# Reading a nanobody's interface with a UspA domain

The target is a bacterial UspA domain-containing protein, and the starting design is a 112-residue nanobody (VHH).

Target sequence: MERILVALDPGKTSIWTVVHGLNLARRIRARVHILVVSAPQGAGGAERRLREDLKEEIEALVEEARSEHISVDLYVAFGPYDEEVVKFIKDNKITLLVLGVPLPDTGSSSGKFFDFIEKIRRRVDCRIEIVNEKGVKITSKRSE

Starting design: EVQLVESGGGLVQAGGSLRLSCVASGISIRVNLMAWYRQPPGNERDWVATIYLRLTKYADSVKGRFTVSRDNAKNTLYLQMNSLEPEDTATYYCWDDLNEIWGQGTLVTVSS

Predicted complex (target, then binder):
Amino acid sequence: MERILVALDPGKTSIWTVVHGLNLARRIRARVHILVVSAPQGAGGAERRLREDLKEEIEALVEEARSEHISVDLYVAFGPYDEEVVKFIKDNKITLLVLGVPLPDTGSSSGKFFDFIEKIRRRVDCRIEIVNEKGVKITSKRSE
Amino acid sequence: EVQLVESGGGLVQAGGSLRLSCVASGISIRVNLMAWYRQPPGNERDWVATIYLRLTKYADSVKGRFTVSRDNAKNTLYLQMNSLEPEDTATYYCWDDLNEIWGQGTLVTVSS
Repeated sequence: MERILVALDPGKTSIWTVVHGLNLARRIRARVHILVVSAPQGAGGAERRLREDLKEEIEALVEEARSEHISVDLYVAFGPYDEEVVKFIKDNKITLLVLGVPLPDTGSSSGKFFDFIEKIRRRVDCRIEIVNEKGVKITSKRSE
Repeated sequence: EVQLVESGGGLVQAGGSLRLSCVASGISIRVNLMAWYRQPPGNERDWVATIYLRLTKYADSVKGRFTVSRDNAKNTLYLQMNSLEPEDTATYYCWDDLNEIWGQGTLVTVSS
């Protein structure tokens, strides 16, 4: 059985990444795990606000998806994004990682995003699917 | 088998309105990621709007003028188009992401 992880960084990743994961799960009969990774407690109020806003929006989507019998769970972790994602993949035997390109004005460069993808590929063996801010797949071949 | 059929296209004056329909058969679209695309004459197919459950999203060029919606009882996706401009002239297509299928399209022509 495929086990999908949708990994989100508050303020950088569109909720349409979650929508893609939920829709894909129906096509391939997968279980969905949504992970929101936040900076450690004590971060500035802006970071906390972004995390809480995203979490609330996702909770509403998950509730509606579950009422339509879609298998999905939401998780929150605190720590470095790279490490929390790798840990979750290994602990939950994730087979497919869904990532969204960062929103245009979040200060992230595409270079940093692709460096993260390469870091993940070196540490785990799951497939990776990348979507844009519209929720449209833009994945090139994963590791081949 | 699964089928999407668009209708409601036609000739309309600039500033006018049209409502497009996309009737699905062989599937329920209630929980599907559905989208509208359009192909202007001689150009590539462009994304217009997406709907998933209660969430909607629009291309910048149509935001505030177009509204995507769904009637689950009729298994039908709608695109309400207001304040039409000549640049909106295109064949409009319905897309079901889950089944990866297109409708046949419906032509919208906006005259000045």

Numbering is sequential along each chain, with no antibody scheme applied. Every structure here is a computed model, and every binding outcome is a prediction drawn from those models.

The nanobody sits mainly against target helices. In CDR1, R30 forms a salt bridge with target E68, V31 and N32 hydrogen-bond to target R26, and L33 rests on target V19 and N23. CDR2 gathers T50, Y52, L55 and K57 around target W16, while framework W47 meets target loop residue K134. In CDR3, D97 hydrogen-bonds to target N23, L98 lies against target R26 and R27, and E100 pairs with R27.

Each step makes substitutions in the current lead, the best design so far, and is compared with it.

## 1. Position 55

Changing L to P at position 55 greatly decreases predicted affinity. The CDR2 leucine covers target I15, W16 and L61, whereas the variant has no reliable pose. Proline probably fills this hydrophobic patch poorly and may distort the loop.

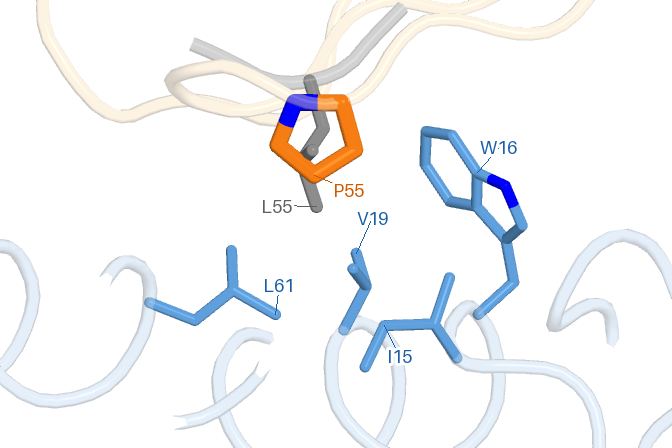
L55P near target I15, W16, V19 and L61, with the old side chain gray, the new one orange and target residues blue. Each close-up shows one of several predicted models, with close polar atoms joined by dashes; the text goes by what most predictions agree on, which may be fewer bonds.

## 2. Positions 31 and 100

With V to T at position 31 and E to R at position 100, predicted binding is stronger. Threonine keeps valine's shape and backbone bond to target R26, and adds a side-chain hydrogen bond to it. R100 gives up the salt bridge and lies against the like-charged target R27, while some CDR2 contacts slip away. The new hydrogen bond may help, but neither substitution is tested alone. Both carry forward.

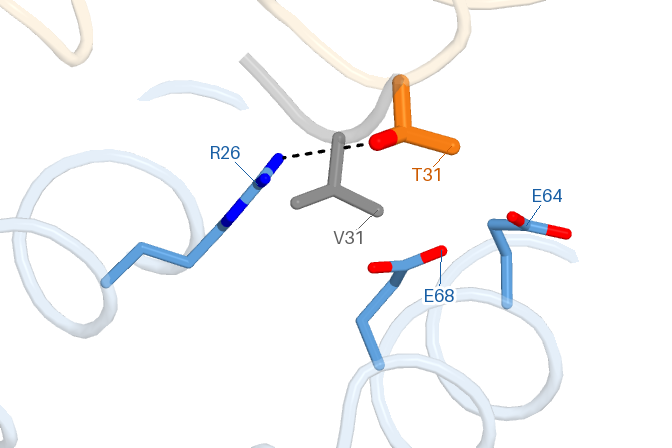
V31T with target R26, E64 and E68.

## 3. Positions 56, 57, 97 and 100

The variant with T to N at position 56, K to G at 57, D to E at 97 and R to L at 100 is a weaker predicted binder. Glycine loses the lysine's packing on target W16 and its bond to the target E133 backbone. E97 trades a hydrogen bond to target N23 for a backbone bond to R27. N56 stays peripheral, and L100 still touches target R27. The losses at 57 and 97 are plausible causes.

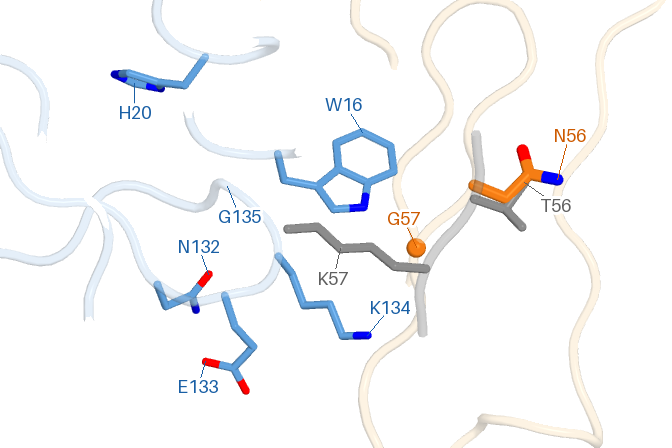
K57G and T56N with target W16, E133 and K134.

## 4. Position 97

If D to G is made at position 97, binding is likely to be better. This CDR3 residue now hydrogen-bonds to target N23 through its backbone, and binder L55 regains contact with target I15. Removing the side chain may let the loop settle closer. G97 joins the lead.

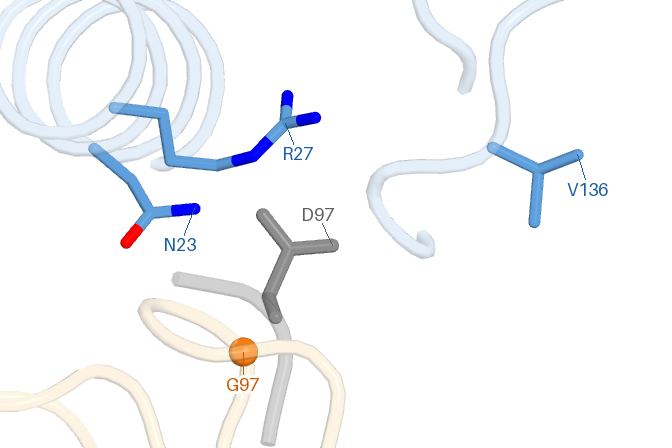
D97G with target N23, R27 and V136.

## 5. Position 32

N to D at position 32 leaves predicted binding about as it is. The CDR1 hydrogen bond to target R26 becomes a salt bridge and CDR2 gains some packing, but binder R30 loses a bridge to target E64. These shifts may cancel, and the lead keeps N32.

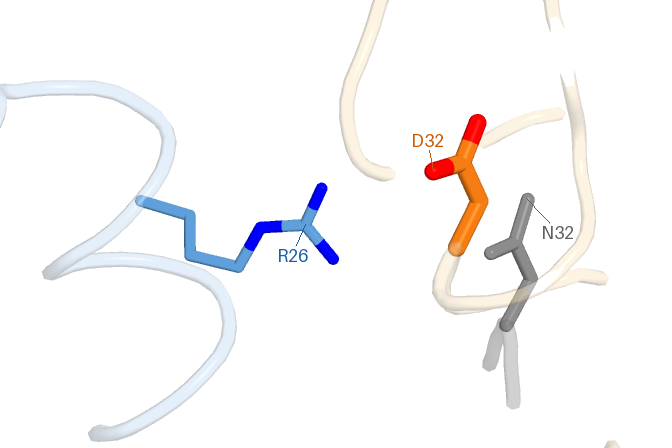
N32D with target R26.

## 6. Position 56

All told, the variant with T to Y at position 56 is predicted to bind about the same. Both side chains only graze target W16, so the ring apparently finds little to grip. The lead is unchanged.

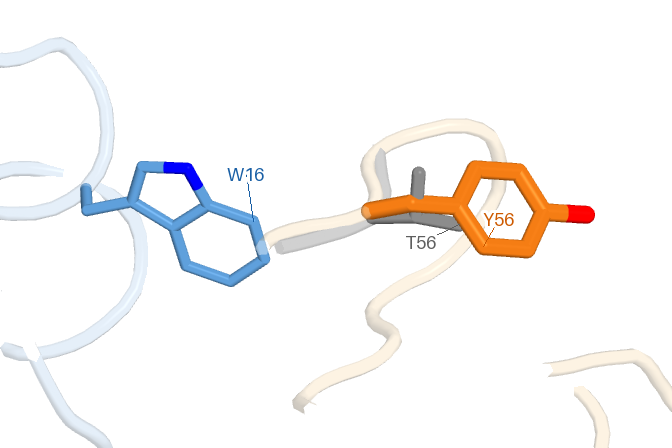
T56Y with target W16.

## 7. Positions 57 and 98

Changing K to D at position 57 and L to Y at position 98 sharply decreases predicted affinity. D57 forms a salt bridge with target K134 but loses the bond to the E133 backbone. Y98 lies on target R26 and R27 just as leucine does, and binder R30 lets go of target E64. The contacts do not explain so large a drop.

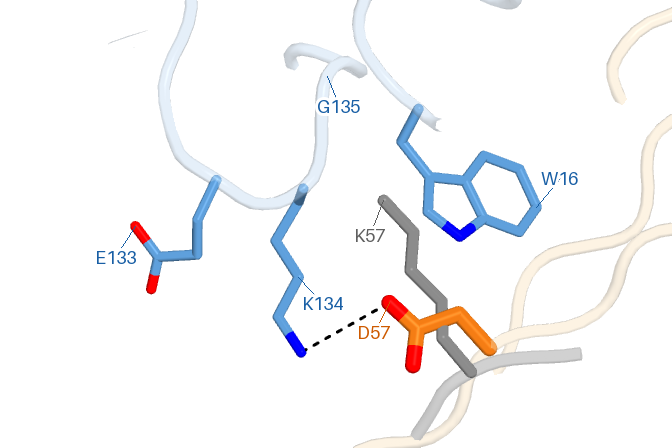
K57D with target W16, E133 and K134.

## 8. Positions 33, 51, 52 and 97

With L to T at position 33, I to M at 51, Y to L at 52 and G to T at 97, predicted binding is far weaker. No dependable pose emerges. In the lead, Y52 spans target W16, V19 and L61, L33 and G97 meet target N23, and I51 is marginal. Smaller side chains at 33 and 52 could hollow out the interface, though blame cannot be assigned.

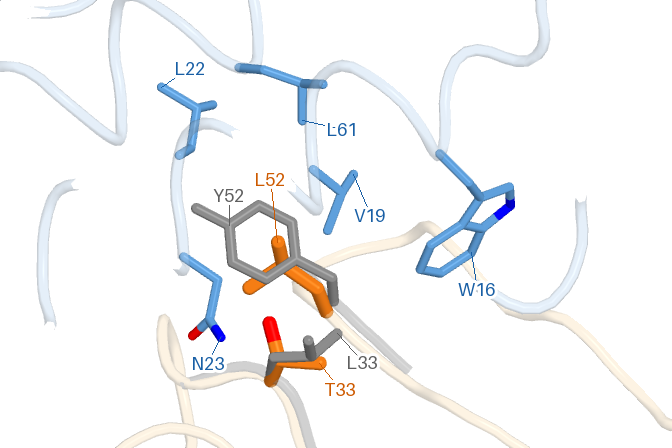
Y52L and L33T, laid onto the earlier design's pose, with target W16, V19, N23 and L61.

## 9. Positions 31 and 33

The variant with T to I at position 31 and L to M at position 33 is a weaker binder in the model. Isoleucine keeps the backbone bond to target R26 but cannot make the hydrogen bond that T31 now offers target E68. M33 reaches target V19 as well as N23. Losing a hydroxyl among charged residues may outweigh the added packing.

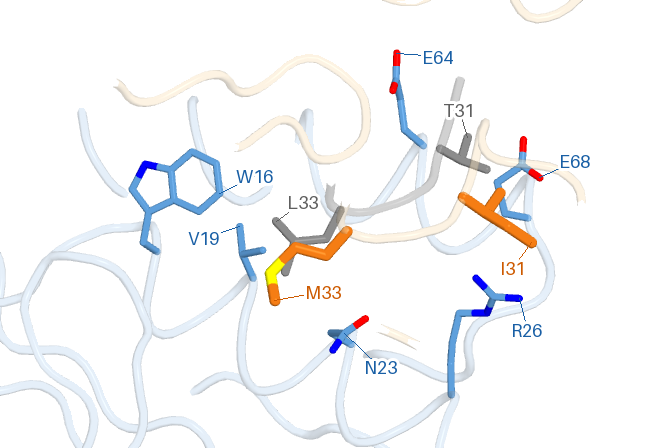
T31I and L33M with target V19, N23, R26 and E68.

## 10. Positions 30 and 57

If R to K at position 30 and K to M at position 57 are made, binding is likely to be comparable. K30 loses arginine's salt bridges to target E64 and E68. M57 still lies on target W16 and K134, without the bond to the E133 backbone. These polar links seem dispensable here, unless the substitutions offset each other. Neither is kept.

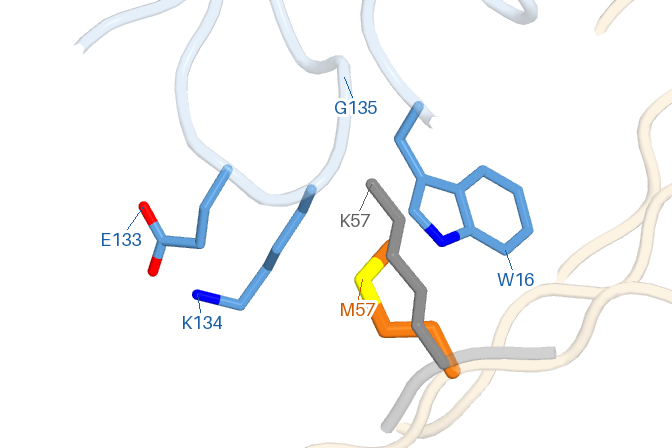
K57M with target W16, E133 and K134.

## 11. Positions 50, 53, 57 and 100

Together, T to V at position 50, L to F at 53, K to F at 57 and R to Q at 100 greatly weaken predicted binding. The model cannot place this variant with confidence. In the lead, T50 and K57 touch target W16, L53 touches target E64, and R100 sits near target R27. The new rings might crowd CDR2, but that is untested.

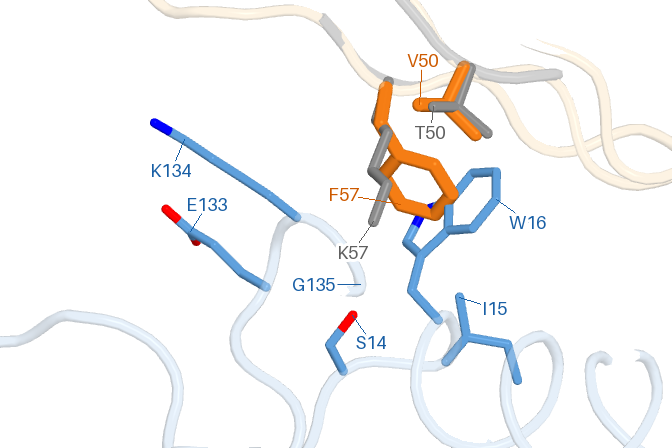
K57F and T50V, laid onto the earlier design's pose, with target W16, E133 and K134.

## 12. Positions 30, 31, 53 and 98

The variant with R to P at position 30, T to I at 31, L to I at 53 and L to F at 98 is predicted to bind far more weakly. Its pose is uncertain. The original residues all meet the target's charged stretch of R26, R27, E64 and E68, so removing polar partners while reshaping both leucines may disturb too much.

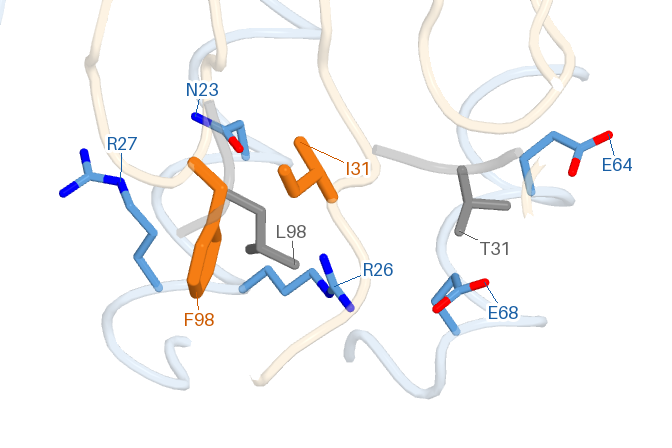
L98F and T31I with target R26, R27, E64 and E68.

## 13. Positions 28, 54, 56 and 57

Changing S to T at position 28, R to S at 54, T to R at 56 and K to S at 57 increases predicted affinity. Positions 28 and 54 have no lasting target contact before or after, and 56 still only brushes target W16. S57 stays on W16 and bonds to the backbone of target K134 instead of E133.

Nearby, binder W47 gains target V136, while binder Y58 makes a backbone hydrogen bond and D60 a salt bridge to target K134. A short, uncharged residue at 57 may let this loop approach, although no variant isolates it. All four substitutions carry forward.

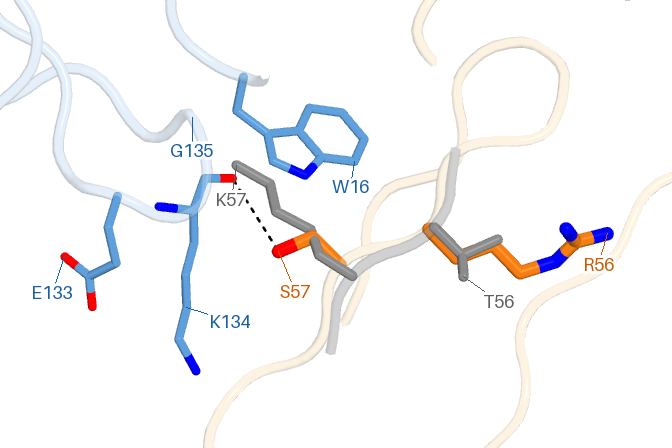
K57S and T56R with target W16, E133 and K134.

## 14. Positions 30, 55, 58 and 97

With R to P at position 30, L to M at 55, Y to L at 58 and G to N at 97, predicted binding is much weaker. P30 loses the bridges to target E64 and E68. M55 adds target V19, and N97 bonds to target N23 by its side chain. L58 and S57 no longer hydrogen-bond to target K134, and binder Y52 leaves target W16. The damage looks spread across the interface.

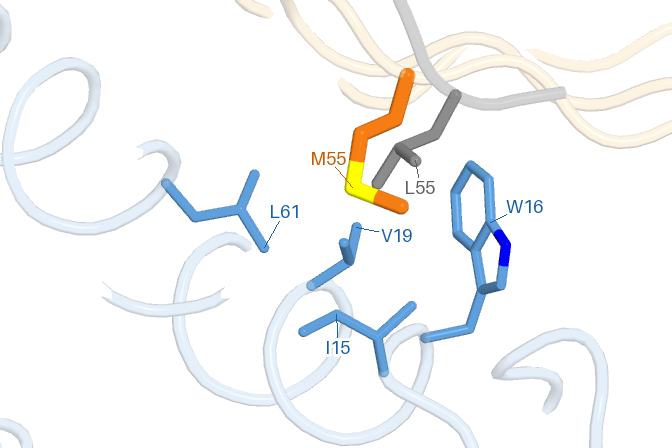
L55M with target I15, W16, V19 and L61.

## 15. Position 98

The variant with L to S at position 98 is a far weaker predicted binder. Serine hydrogen-bonds to target N23 but abandons the packing on R26 and R27. Binder R30, T31 and S57 also lose polar contacts. Leucine probably steadies the pose by lying along the arginines' hydrocarbon stems.

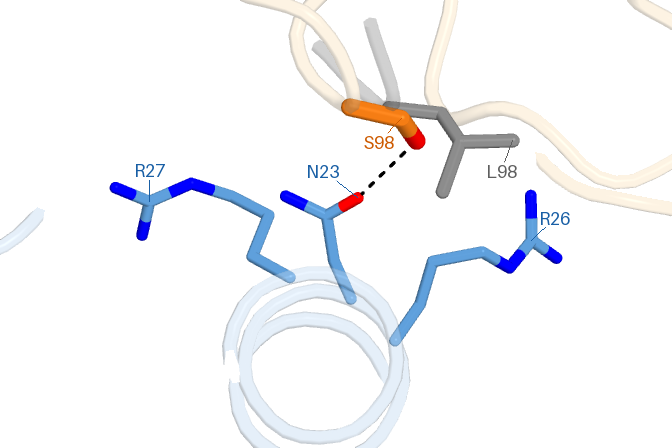
L98S with target N23, R26 and R27.

## 16. Positions 50 and 98

If T to S at position 50 and L to A at position 98 are made, binding is likely to be poorer. S50 still touches target W16. A98 makes a backbone bond to target N23 but leaves the arginines, and gains and losses appear elsewhere. The drop is milder than in step 15, yet again suggests that 98 needs leucine's reach.

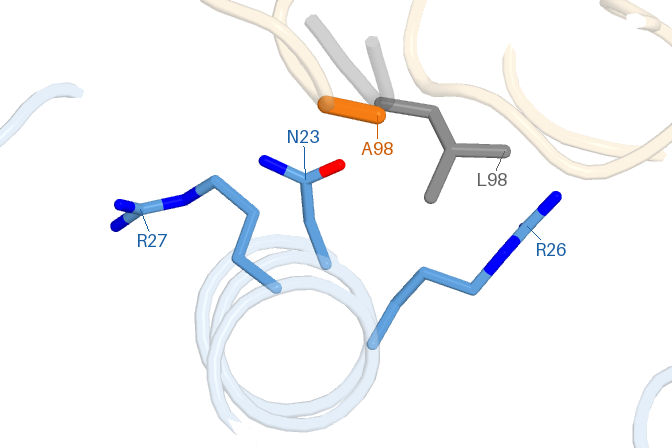
L98A with target N23, R26 and R27.

## 17. Positions 32, 33, 50 and 55

N to Q at position 32, L to Q at 33, T to V at 50 and L to W at 55 together weaken predicted binding severely. No trustworthy pose remains. The original residues meet target R26, V19, N23, W16 and L61. A polar group at 33 or a bulky ring at 55 could upset the hydrophobic patch.

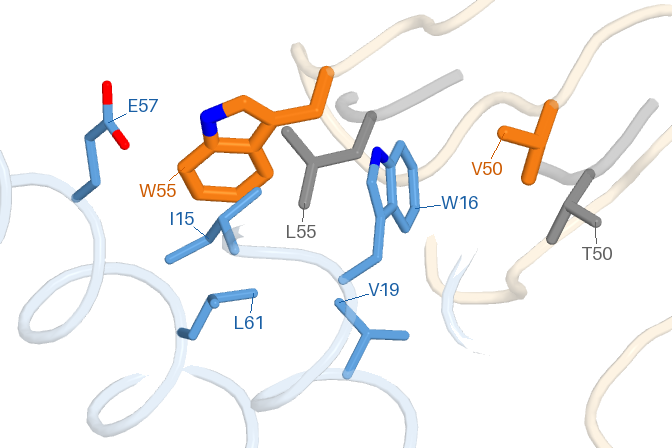
L55W and T50V with target I15, W16, V19 and L61.

## 18. Positions 32, 53, 98 and 100

All told, the variant with N to D at position 32, L to H at 53, L to S at 98 and R to F at 100 is predicted to bind far more weakly. It has no settled pose. The original residues contact target R26, R27 and E64. Given steps 5 and 15, serine at 98 could be enough to explain the loss.

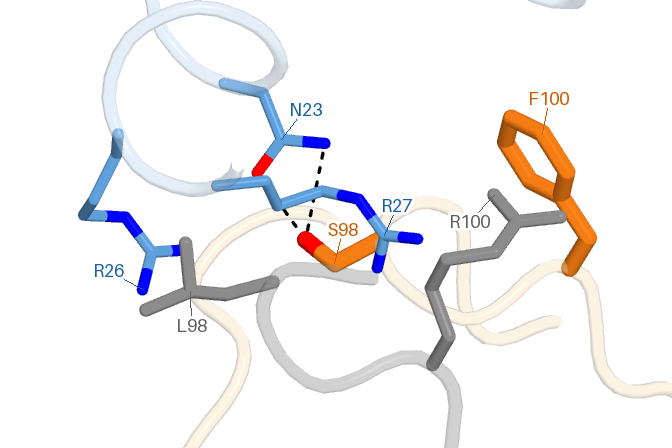
L98S and R100F with target N23, R26 and R27.

## What this target wants

The best design comes from step 13. Its modelled interface is confident, and its predicted binding is far better than the start's.

Final design: EVQLVESGGGLVQAGGSLRLSCVASGITIRTNLMAWYRQPPGNERDWVATIYLSLRSYADSVKGRFTVSRDNAKNTLYLQMNSLEPEDTATYYCWDGLNRIWGQGTLVTVSS

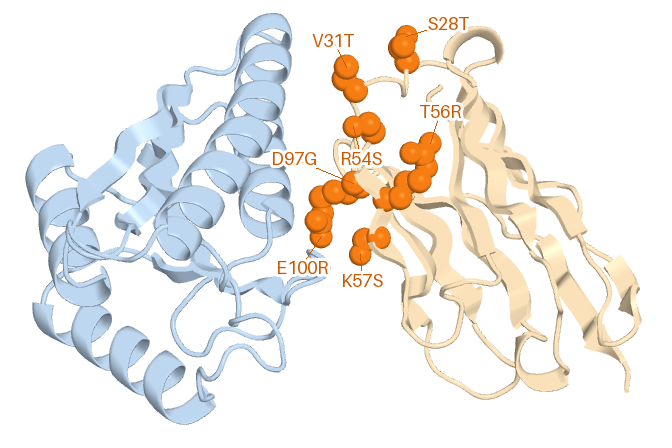
The final complex, with the target pale blue, the binder pale orange and side chains that differ from the start as orange spheres.

The predictions favor hydrophobic cover for target W16, V19 and L61, supplied by binder L33, Y52 and L55 with T50 alongside. They favor leucine at 98 against target R26 and R27, and glycine at 97 beside target N23. The evidence for 55, 97 and 98 includes single substitutions.

Grouped substitutions suggest a small hydroxyl-bearing residue at 31, between target R26 and E68, and serine at 57, where binder W47, Y58 and D60 help hold the target's K134 loop. Position 32 accepts asparagine or aspartate, and 56 is permissive.

The predictions argue against proline at 55, small residues at 98, and changing several packing residues at once. Charge pairing alone is a poor guide: the new salt bridge at 32 brings no predicted gain, and the best design keeps R100 beside target R27.